# A helical minibinder against a bacterial metal-sulfur cluster assembly factor

A phenylalanine on one of the target's helices, the second of an adjacent pair, lay at the centre of the site, with helices 1 and 3 of the starting binder gathered around it. The target was a bacterial metal-sulfur cluster assembly factor, and the binder was 82 residues long. All structures and binding outcomes here were computed rather than measured.

Target sequence: MDERVLDALREVIDPETGLDIVSMGLVYGAEVDGDGVRVRLTMTSAACPMGDEIVEEAEAVLARVFHDRARVDVELVWDPPWTPERMTDEARAFFGWEGE

Starting binder: SLADIVQMTILVRRALRAAEAAARSGSDDDRREYRRRMRVALRVFRSLSPRTKRRVIRFFRRNRDHFGPHIDEVLRRLEAAQ

Co-folded model of the target and the binder:
């Protein structure tokens, strides 16, 4: 995944957990492809009502950071389903995870 | 499990948001919503193993600052439900 896109997405907070979407492992794809930026996001549950708001926030952040790109596409996807194993070590430490 | 702690965080944050709304409005409708959200969180908490219950309580105690002023009431409810 593109590191500049990921760094920008760290500004986007998952309101359900209070952590950023990158730390939560909610970013399934982040690419700069020609003159566009493409992002695929998920949520911790398909029942989460905040998906549209998170997409809009991600679009706004990316439009600002990559203001010279012709396209910003942010898509909400559900396959594969999110699992806690997708979280970064930093997010796991926040939840007090020290290994099972 | 980690999944259980994340799930409890989601449910507790939903209850905390309702508690904040009730504090702002003073309305009975908002207080009923808090109680409803808290009931859901307690139902899930009661289903957890004793070890997982203790880890959930420890997590919220360690991170009170992350959860704001209503967390102590929620902690009392969780502790009572162990």
């Amino acid at each position: 995944m593109d590191e500049r896109v990921l760094d920008a997405l760290r500004e986007v907070i998952d309101p359900e957990t209070g952590l950023d979407i990158v730390s939560m492992g909610l970013v399934y794809g982040a690419e700069v492809d020609g003159d566009g930026v493409r992002v695929r996001l998920t949520m911790t549950s398909a029942a989460c009502p905040m998906g549209d708001e998170i997409v809009e926030e991600a679009e706004a952040v990316l439009a600002r950071v990559f203001h010279d790109r012709a396209r910003v596409d942010v898509e909400l996807v559900w396959d594969p389903p999110w699992t806690p194993e997708r979280m970064t070590d930093e997010a796991r430490a926040f939840f007090g995870w020290e290994g099972e | 499990s980690l999944a259980d702690i994340v799930q409890m965080t989601i449910l507790v944050r939903r209850a905390l948001r309702a508690a904040e709304a009730a504090a702002r409005s003073g309305s009975d409708d908002d207080r009923r919503e808090y109680r409803r959200r808290m009931r859901v969180a307690l139902r899930v908490f009661r289903s957890l193993s004793p070890r997982t219950k203790r880890r959930v309580i420890r997590f919220f105690r360690r991170n009170r600052d992350h959860f704001g002023p209503h967390i102590d009431e929620v902690l009392r409810r969780l502790e009572a439900a162990q």

Each candidate was made from the best design so far and compared with it. Mutated positions always belong to the binder.

## The phenylalanine pair and the Glu16 loop

The first candidate, Asn63→Phe, replaced a helix 3 residue that only grazed target Phe94. Given this mutation, the binder was predicted to bind worse. No reliable pose emerged, leaving the cause unclear.

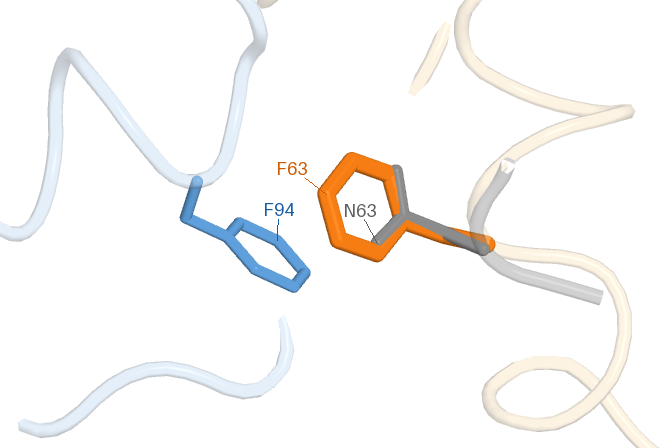
Asn63→Phe beside target Phe94, with the old side chain gray, the new one orange and the target's residues blue. In every panel, a dashed line is a polar contact in that particular model; the description keeps to bonds found in a majority of the models.

Val6→Tyr altered a helix 1 residue lying against target Met87 and Phe95. With it, the modelled grip was far weaker. The complex could not be placed with confidence, and the ring was probably too large for the space.

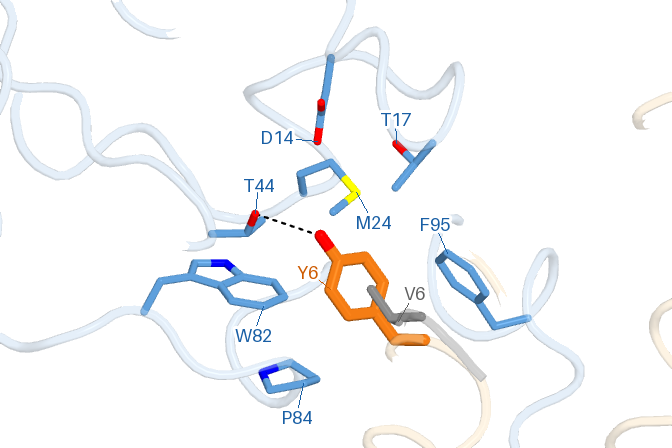
Val6→Tyr among target Trp82, Pro84 and Phe95.

Leu2→Val shortened a side chain that touched target Pro84, Met87, Phe95 and Trp97. It seemed inconsequential for predicted binding and was not kept. Valine retained only Trp97, while binder Asn63 settled against Phe94, suggesting that leucine's wider reach was dispensable.

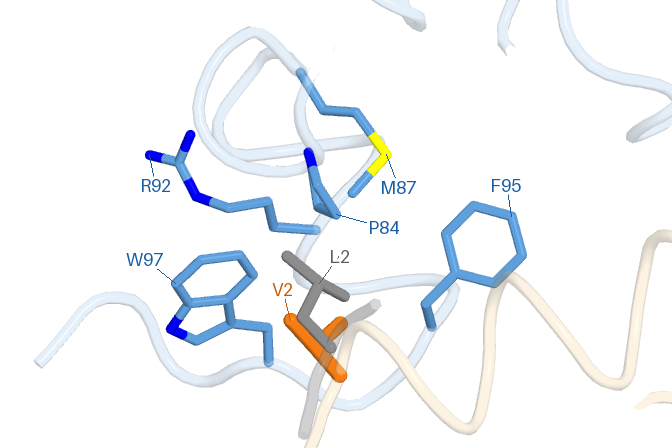
Leu2→Val near target Pro84, Met87, Phe95 and Trp97.

Arg17→Gln removed a helix 1 arginine that hydrogen-bonded to the target's Pro15 backbone and formed a salt bridge with Glu16. As a result, predicted affinity was lost. No dependable pose was found, and the shorter, neutral glutamine presumably could not hold this acidic loop.

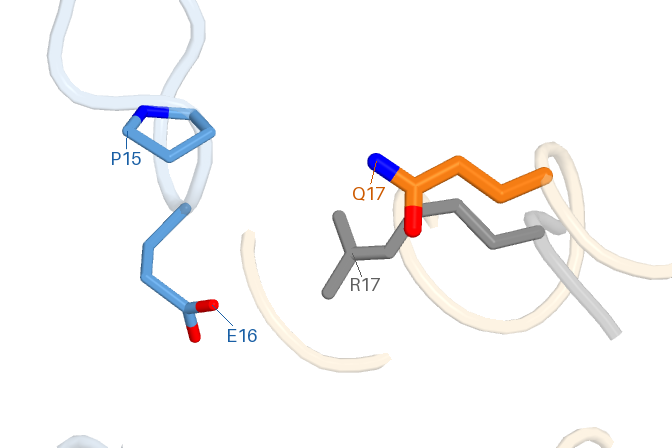
Arg17→Gln beside target Pro15 and Glu16.

His66→Phe changed a helix 3 residue resting on target Phe94. Given this mutation, the binder was expected to bind far better, and it became the best design so far. Phe66 kept that contact and reached target Gly18 and Leu19, while binder Arg13 gained a hydrogen bond to the Glu16 backbone and Leu2 met target Arg92. The nonpolar ring probably suited this hydrophobic patch better than histidine, bridging the target's loop and helix.

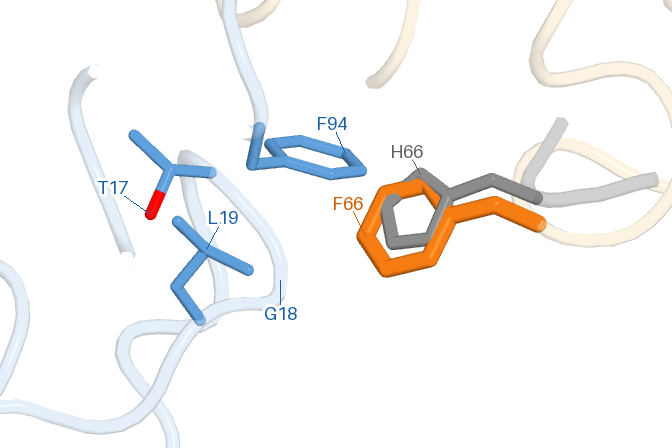
His66→Phe among target Gly18, Leu19 and Phe94.

## Along helix 1

Ser1→Asn altered the binder's N-terminal residue, which brushed target Trp97. With it, the predicted grip was about the same, and serine stayed. Asparagine made equally marginal contact.

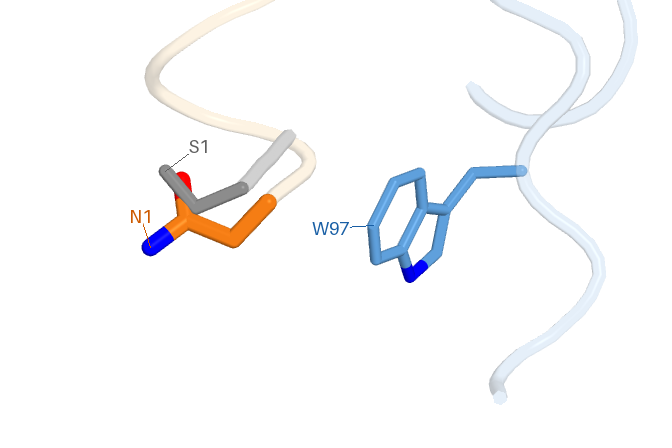
Ser1→Asn near target Trp97.

Arg13→Tyr/Phe66→Tyr changed both arms of the binder. Arg13 had bonded to the target's Pro15 and Glu16 backbone and lain against Thr17, while Phe66 had touched Gly18, Leu19 and Phe94. The pair appeared strongly unfavorable to predicted binding, and no trustworthy pose remained. Lost backbone bonds or a hydroxyl in the nonpolar patch could have been responsible, but the effects were not separated.

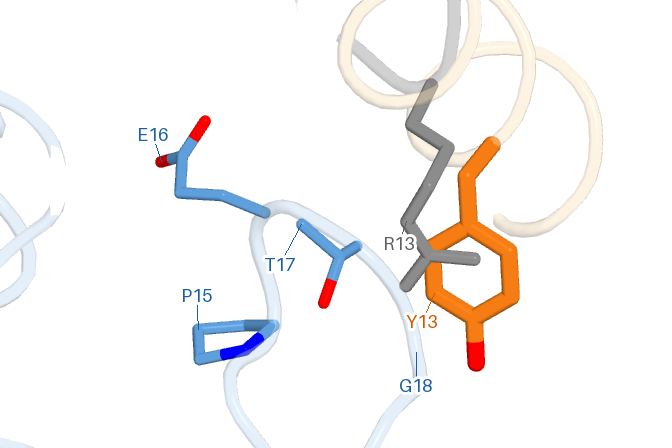
Arg13→Tyr beside target Pro15, Glu16, Thr17 and Gly18.

Ile10→Tyr enlarged a residue seated on target Glu16 and Thr17. Computed affinity fell sharply as a result. Tyrosine hydrogen-bonded to target Asp14 and reached Thr44, but binder Arg14 lost its salt bridge to Glu16, Arg13 left Thr17 and Val6 left Met87. The ring apparently made its new contacts at its neighbours' expense.

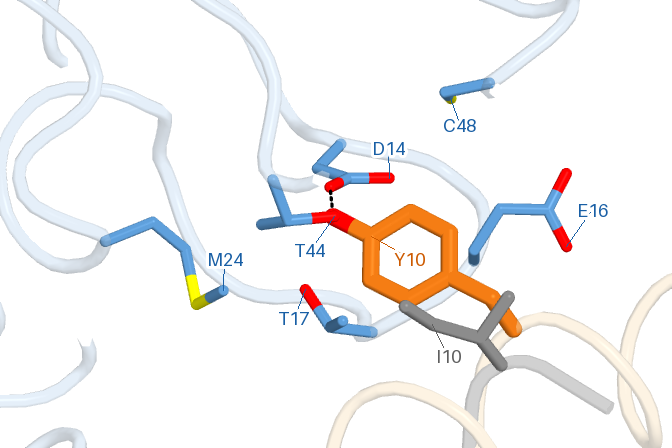
Ile10→Tyr among target Asp14, Glu16, Thr17 and Thr44.

Val6→Leu lengthened the side chain lying on target Met87 and Phe95. Given leucine, the binder was predicted to bind worse. Leu6 traded Met87 for Trp82, binder Ile10 slipped off Thr17, and Arg13 lost its bond to the Glu16 backbone. Together with the tyrosine result, this suggested little room for anything larger than valine.

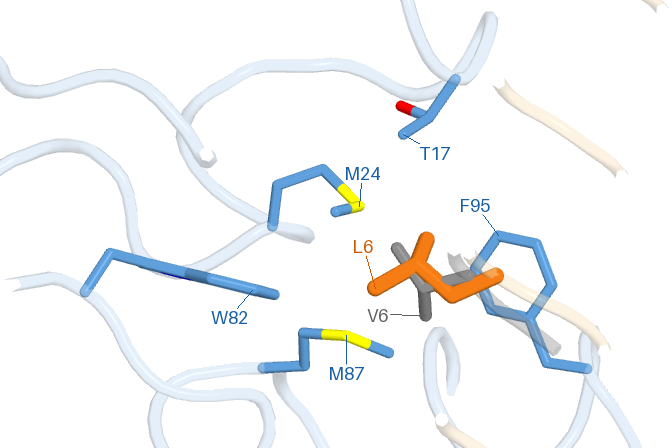
Val6→Leu among target Trp82, Met87 and Phe95.

Arg17→Glu reversed the charge of the residue holding target Pro15 and Glu16. With it, the modelled grip weakened. Glutamate made no lasting contact with the target and, like glutamine, lacked the length and positive charge that probably suited this loop.

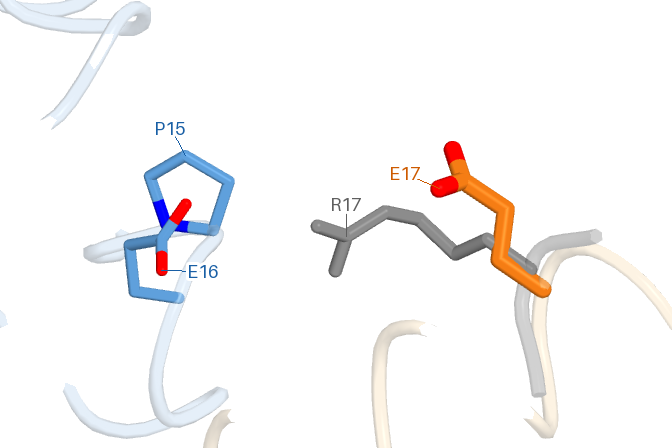
Arg17→Glu beside target Pro15 and Glu16.

Ile10→His/Arg13→Ser replaced the isoleucine on target Glu16 and Thr17 and the arginine bonded to the Pro15 and Glu16 backbone. The combination seemed unfavorable to predicted binding. His10 hydrogen-bonded to target Glu16 and Thr44, and Ser13 kept the Glu16 backbone bond. However, binder Arg17 released Pro15, and Phe66 left Leu19 and Phe94. The new polar bonds apparently did not offset this shift, which could not be assigned to either mutation alone.

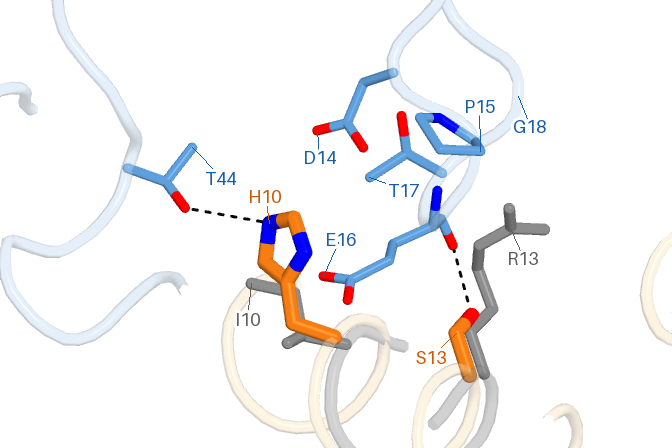
Ile10→His/Arg13→Ser beside target Pro15, Glu16, Thr17 and Thr44.

Ile10→Leu exchanged the residue on target Glu16 and Thr17 for its isomer. As a result, much predicted affinity was lost. No convincing pose was obtained. Since tyrosine had also fared poorly, the position probably depended on isoleucine's β-branched shape more than on hydrophobicity alone.

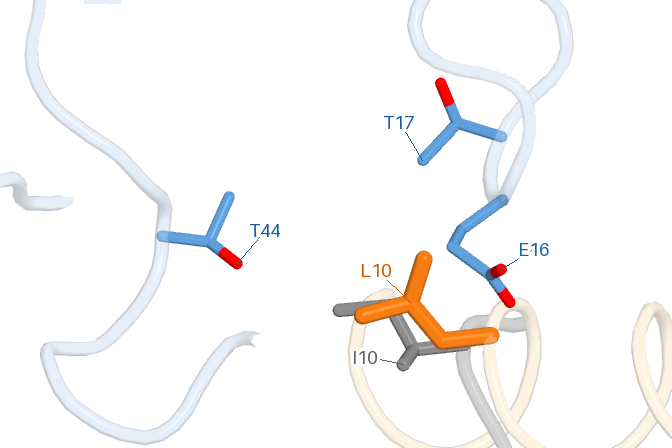
Ile10→Leu near target Glu16, Thr17 and Thr44.

## The target's C-terminal helix and tail

Ala3→Leu/Phe59→Met changed a helix 1 alanine just within reach of target Pro84 and a helix 3 ring lying on Phe94 and Phe95. Given both, the binder was expected to bind better, and both were carried forward. Leu3 rested on Pro84, and Met59 kept both phenylalanines. Binder Arg13 and Asn63 gained hydrogen bonds to the backbones of Thr17 and Phe94, respectively, and Phe67 joined the packing on Phe94. Leucine's reach or methionine's flexibility may have allowed closer seating, though neither was tested alone.

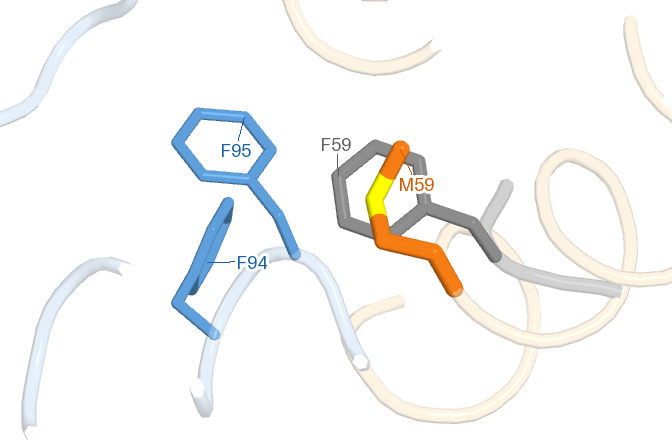
Phe59→Met against target Phe94 and Phe95.

Arg55→His/Phe66→Pro altered a helix 3 arginine touching target Trp97 and the ring spanning Gly18, Leu19 and Phe94. With this pair, the predicted grip was far weaker. His55 bonded to the target's Phe95 backbone and touched Gly96 and Trp97, but Pro66 scarcely reached Phe94. Binder Met59 lost Phe94, and Arg13 lost its bonds to Glu16 and Thr17. Proline plausibly emptied the patch and disturbed the helix, although histidine may have contributed.

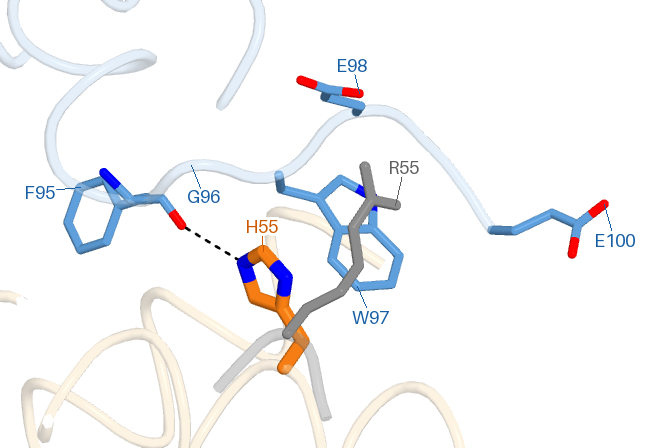
Arg55→His near target Phe95, Gly96 and Trp97.

Leu2→Ile reshaped the residue against target Pro84, Met87, Phe95 and Trp97. It appeared to make little difference to predicted binding and was set aside. Isoleucine kept the same partners, although binder Val6 lost Met87, again suggesting that the exact nonpolar shape at position 2 mattered little.

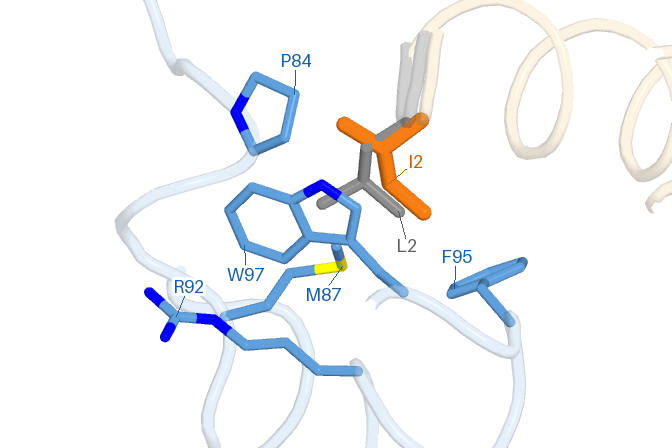
Leu2→Ile among target Pro84, Met87, Phe95 and Trp97.

Leu2→Asn put a polar group in place of that leucine and its contacts with target Pro84, Met87, Phe95 and Trp97. Predicted affinity was gained, and this became the best design so far. Asn2 kept Trp97 and hydrogen-bonded to the target's Glu98 backbone. Binder Arg51 formed a salt bridge with Glu98, Arg55 lay against it, and Val6 reached Trp82. Asparagine probably helped secure the acidic tail through a bond that the nonpolar side chains could not offer.

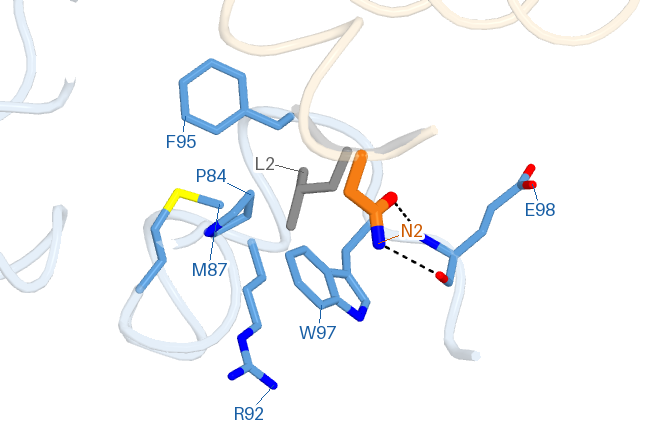
Leu2→Asn near target Phe95, Trp97 and Glu98.

## The rim beside Ala93

Gln7→Glu/Arg62→Lys changed a helix 1 residue with no stable target contact and a helix 3 arginine bonded to the target's Ala93 backbone. Given these mutations, the binder was predicted to bind much as before, and they were not adopted. Glu7 stayed clear of the target, and lysine, also a hydrogen-bond donor, preserved the bond.

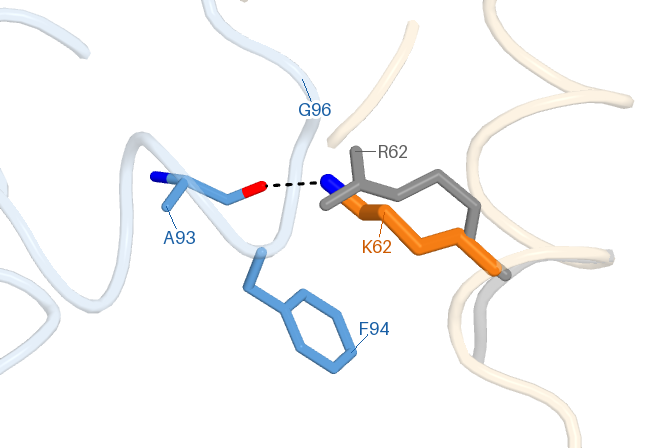
Arg62→Lys beside target Ala93, Phe94 and Gly96.

Ala22→Leu/Arg62→Lys paired the same exchange at target Ala93 with a change at a helix 1 position outside the interface. The modelled grip was about the same, and neither was kept. Lys62 again held the backbone, while leucine's added bulk found no partner on the target.

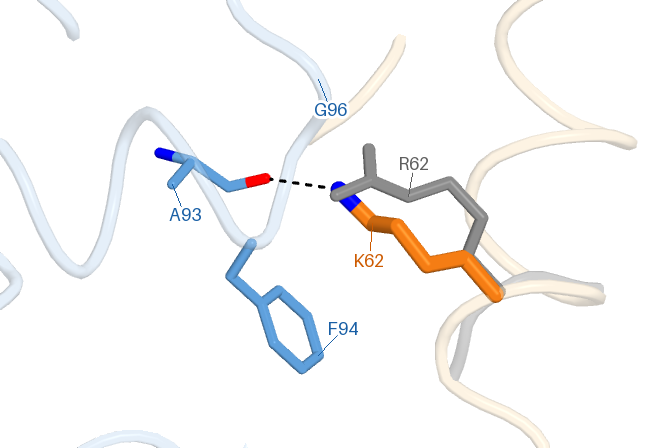
Arg62→Lys near target Ala93 and Phe94.

Arg61→Glu/Arg62→Lys reversed the charge of a helix 3 residue that made no regular target contact, next to the arginine bonded to Ala93. This too seemed inconsequential for predicted binding and was not retained. The bond persisted, and Glu61 was presumably too far from the target for its charge to matter.

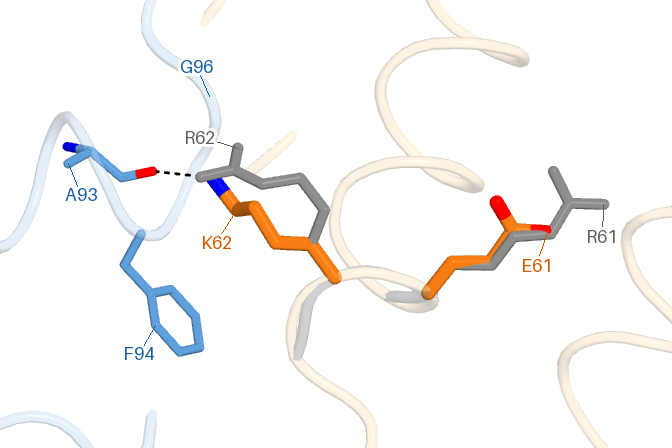
Arg61→Glu/Arg62→Lys near target Ala93, Phe94 and Gly96.

## The resulting complex

The best design overall carried Leu2→Asn/Ala3→Leu/Phe59→Met/His66→Phe. It was predicted to bind far better than the starting design, with a confidently modelled interface.

Final binder: SNLDIVQMTILVRRALRAAEAAARSGSDDDRREYRRRMRVALRVFRSLSPRTKRRVIRMFRRNRDFFGPHIDEVLRRLEAAQ

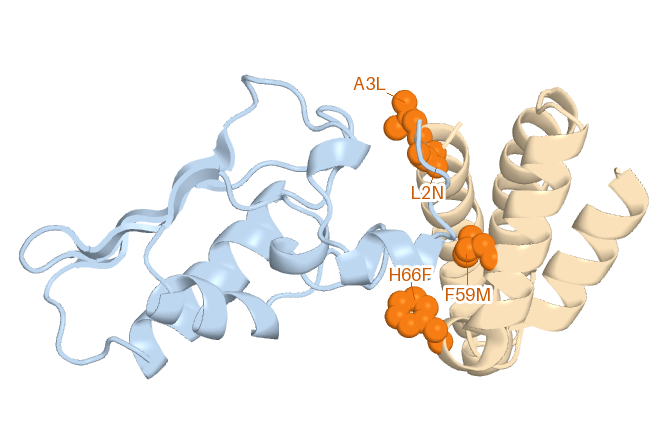
The whole final complex, with the target pale blue, the binder pale orange and the side chains that differ from the start shown as orange spheres.

## What the target wants from a binder

The predictions favored nonpolar cover for target Phe94 and Phe95, supplied by binder Ile5, Val6, Thr9, Met59, Phe66 and Phe67. Phenylalanine at position 66, reaching across to target Gly18 and Leu19, gave the largest predicted gain. Met59 was favored together with Leu3 on target Pro84.

Along the target's Pro15 to Thr17 loop, the models favored isoleucine at binder position 10, with Arg13 and Arg17 bonding to the backbone and Arg14 pairing with Glu16. At the tail, they favored asparagine at position 2, with binder Arg51 and Arg55 engaging target Glu98. Position 62 accepted arginine or lysine, and the changes tried at 1, 7, 22 and 61 made little difference.

The predictions argued against larger residues at position 6, leucine or tyrosine at 10, glutamine or glutamate at 17, and phenylalanine at 63. Replacements of Arg13 or Phe66 also fared poorly, though only in paired mutations. New contacts tended not to help when they displaced the ones around them.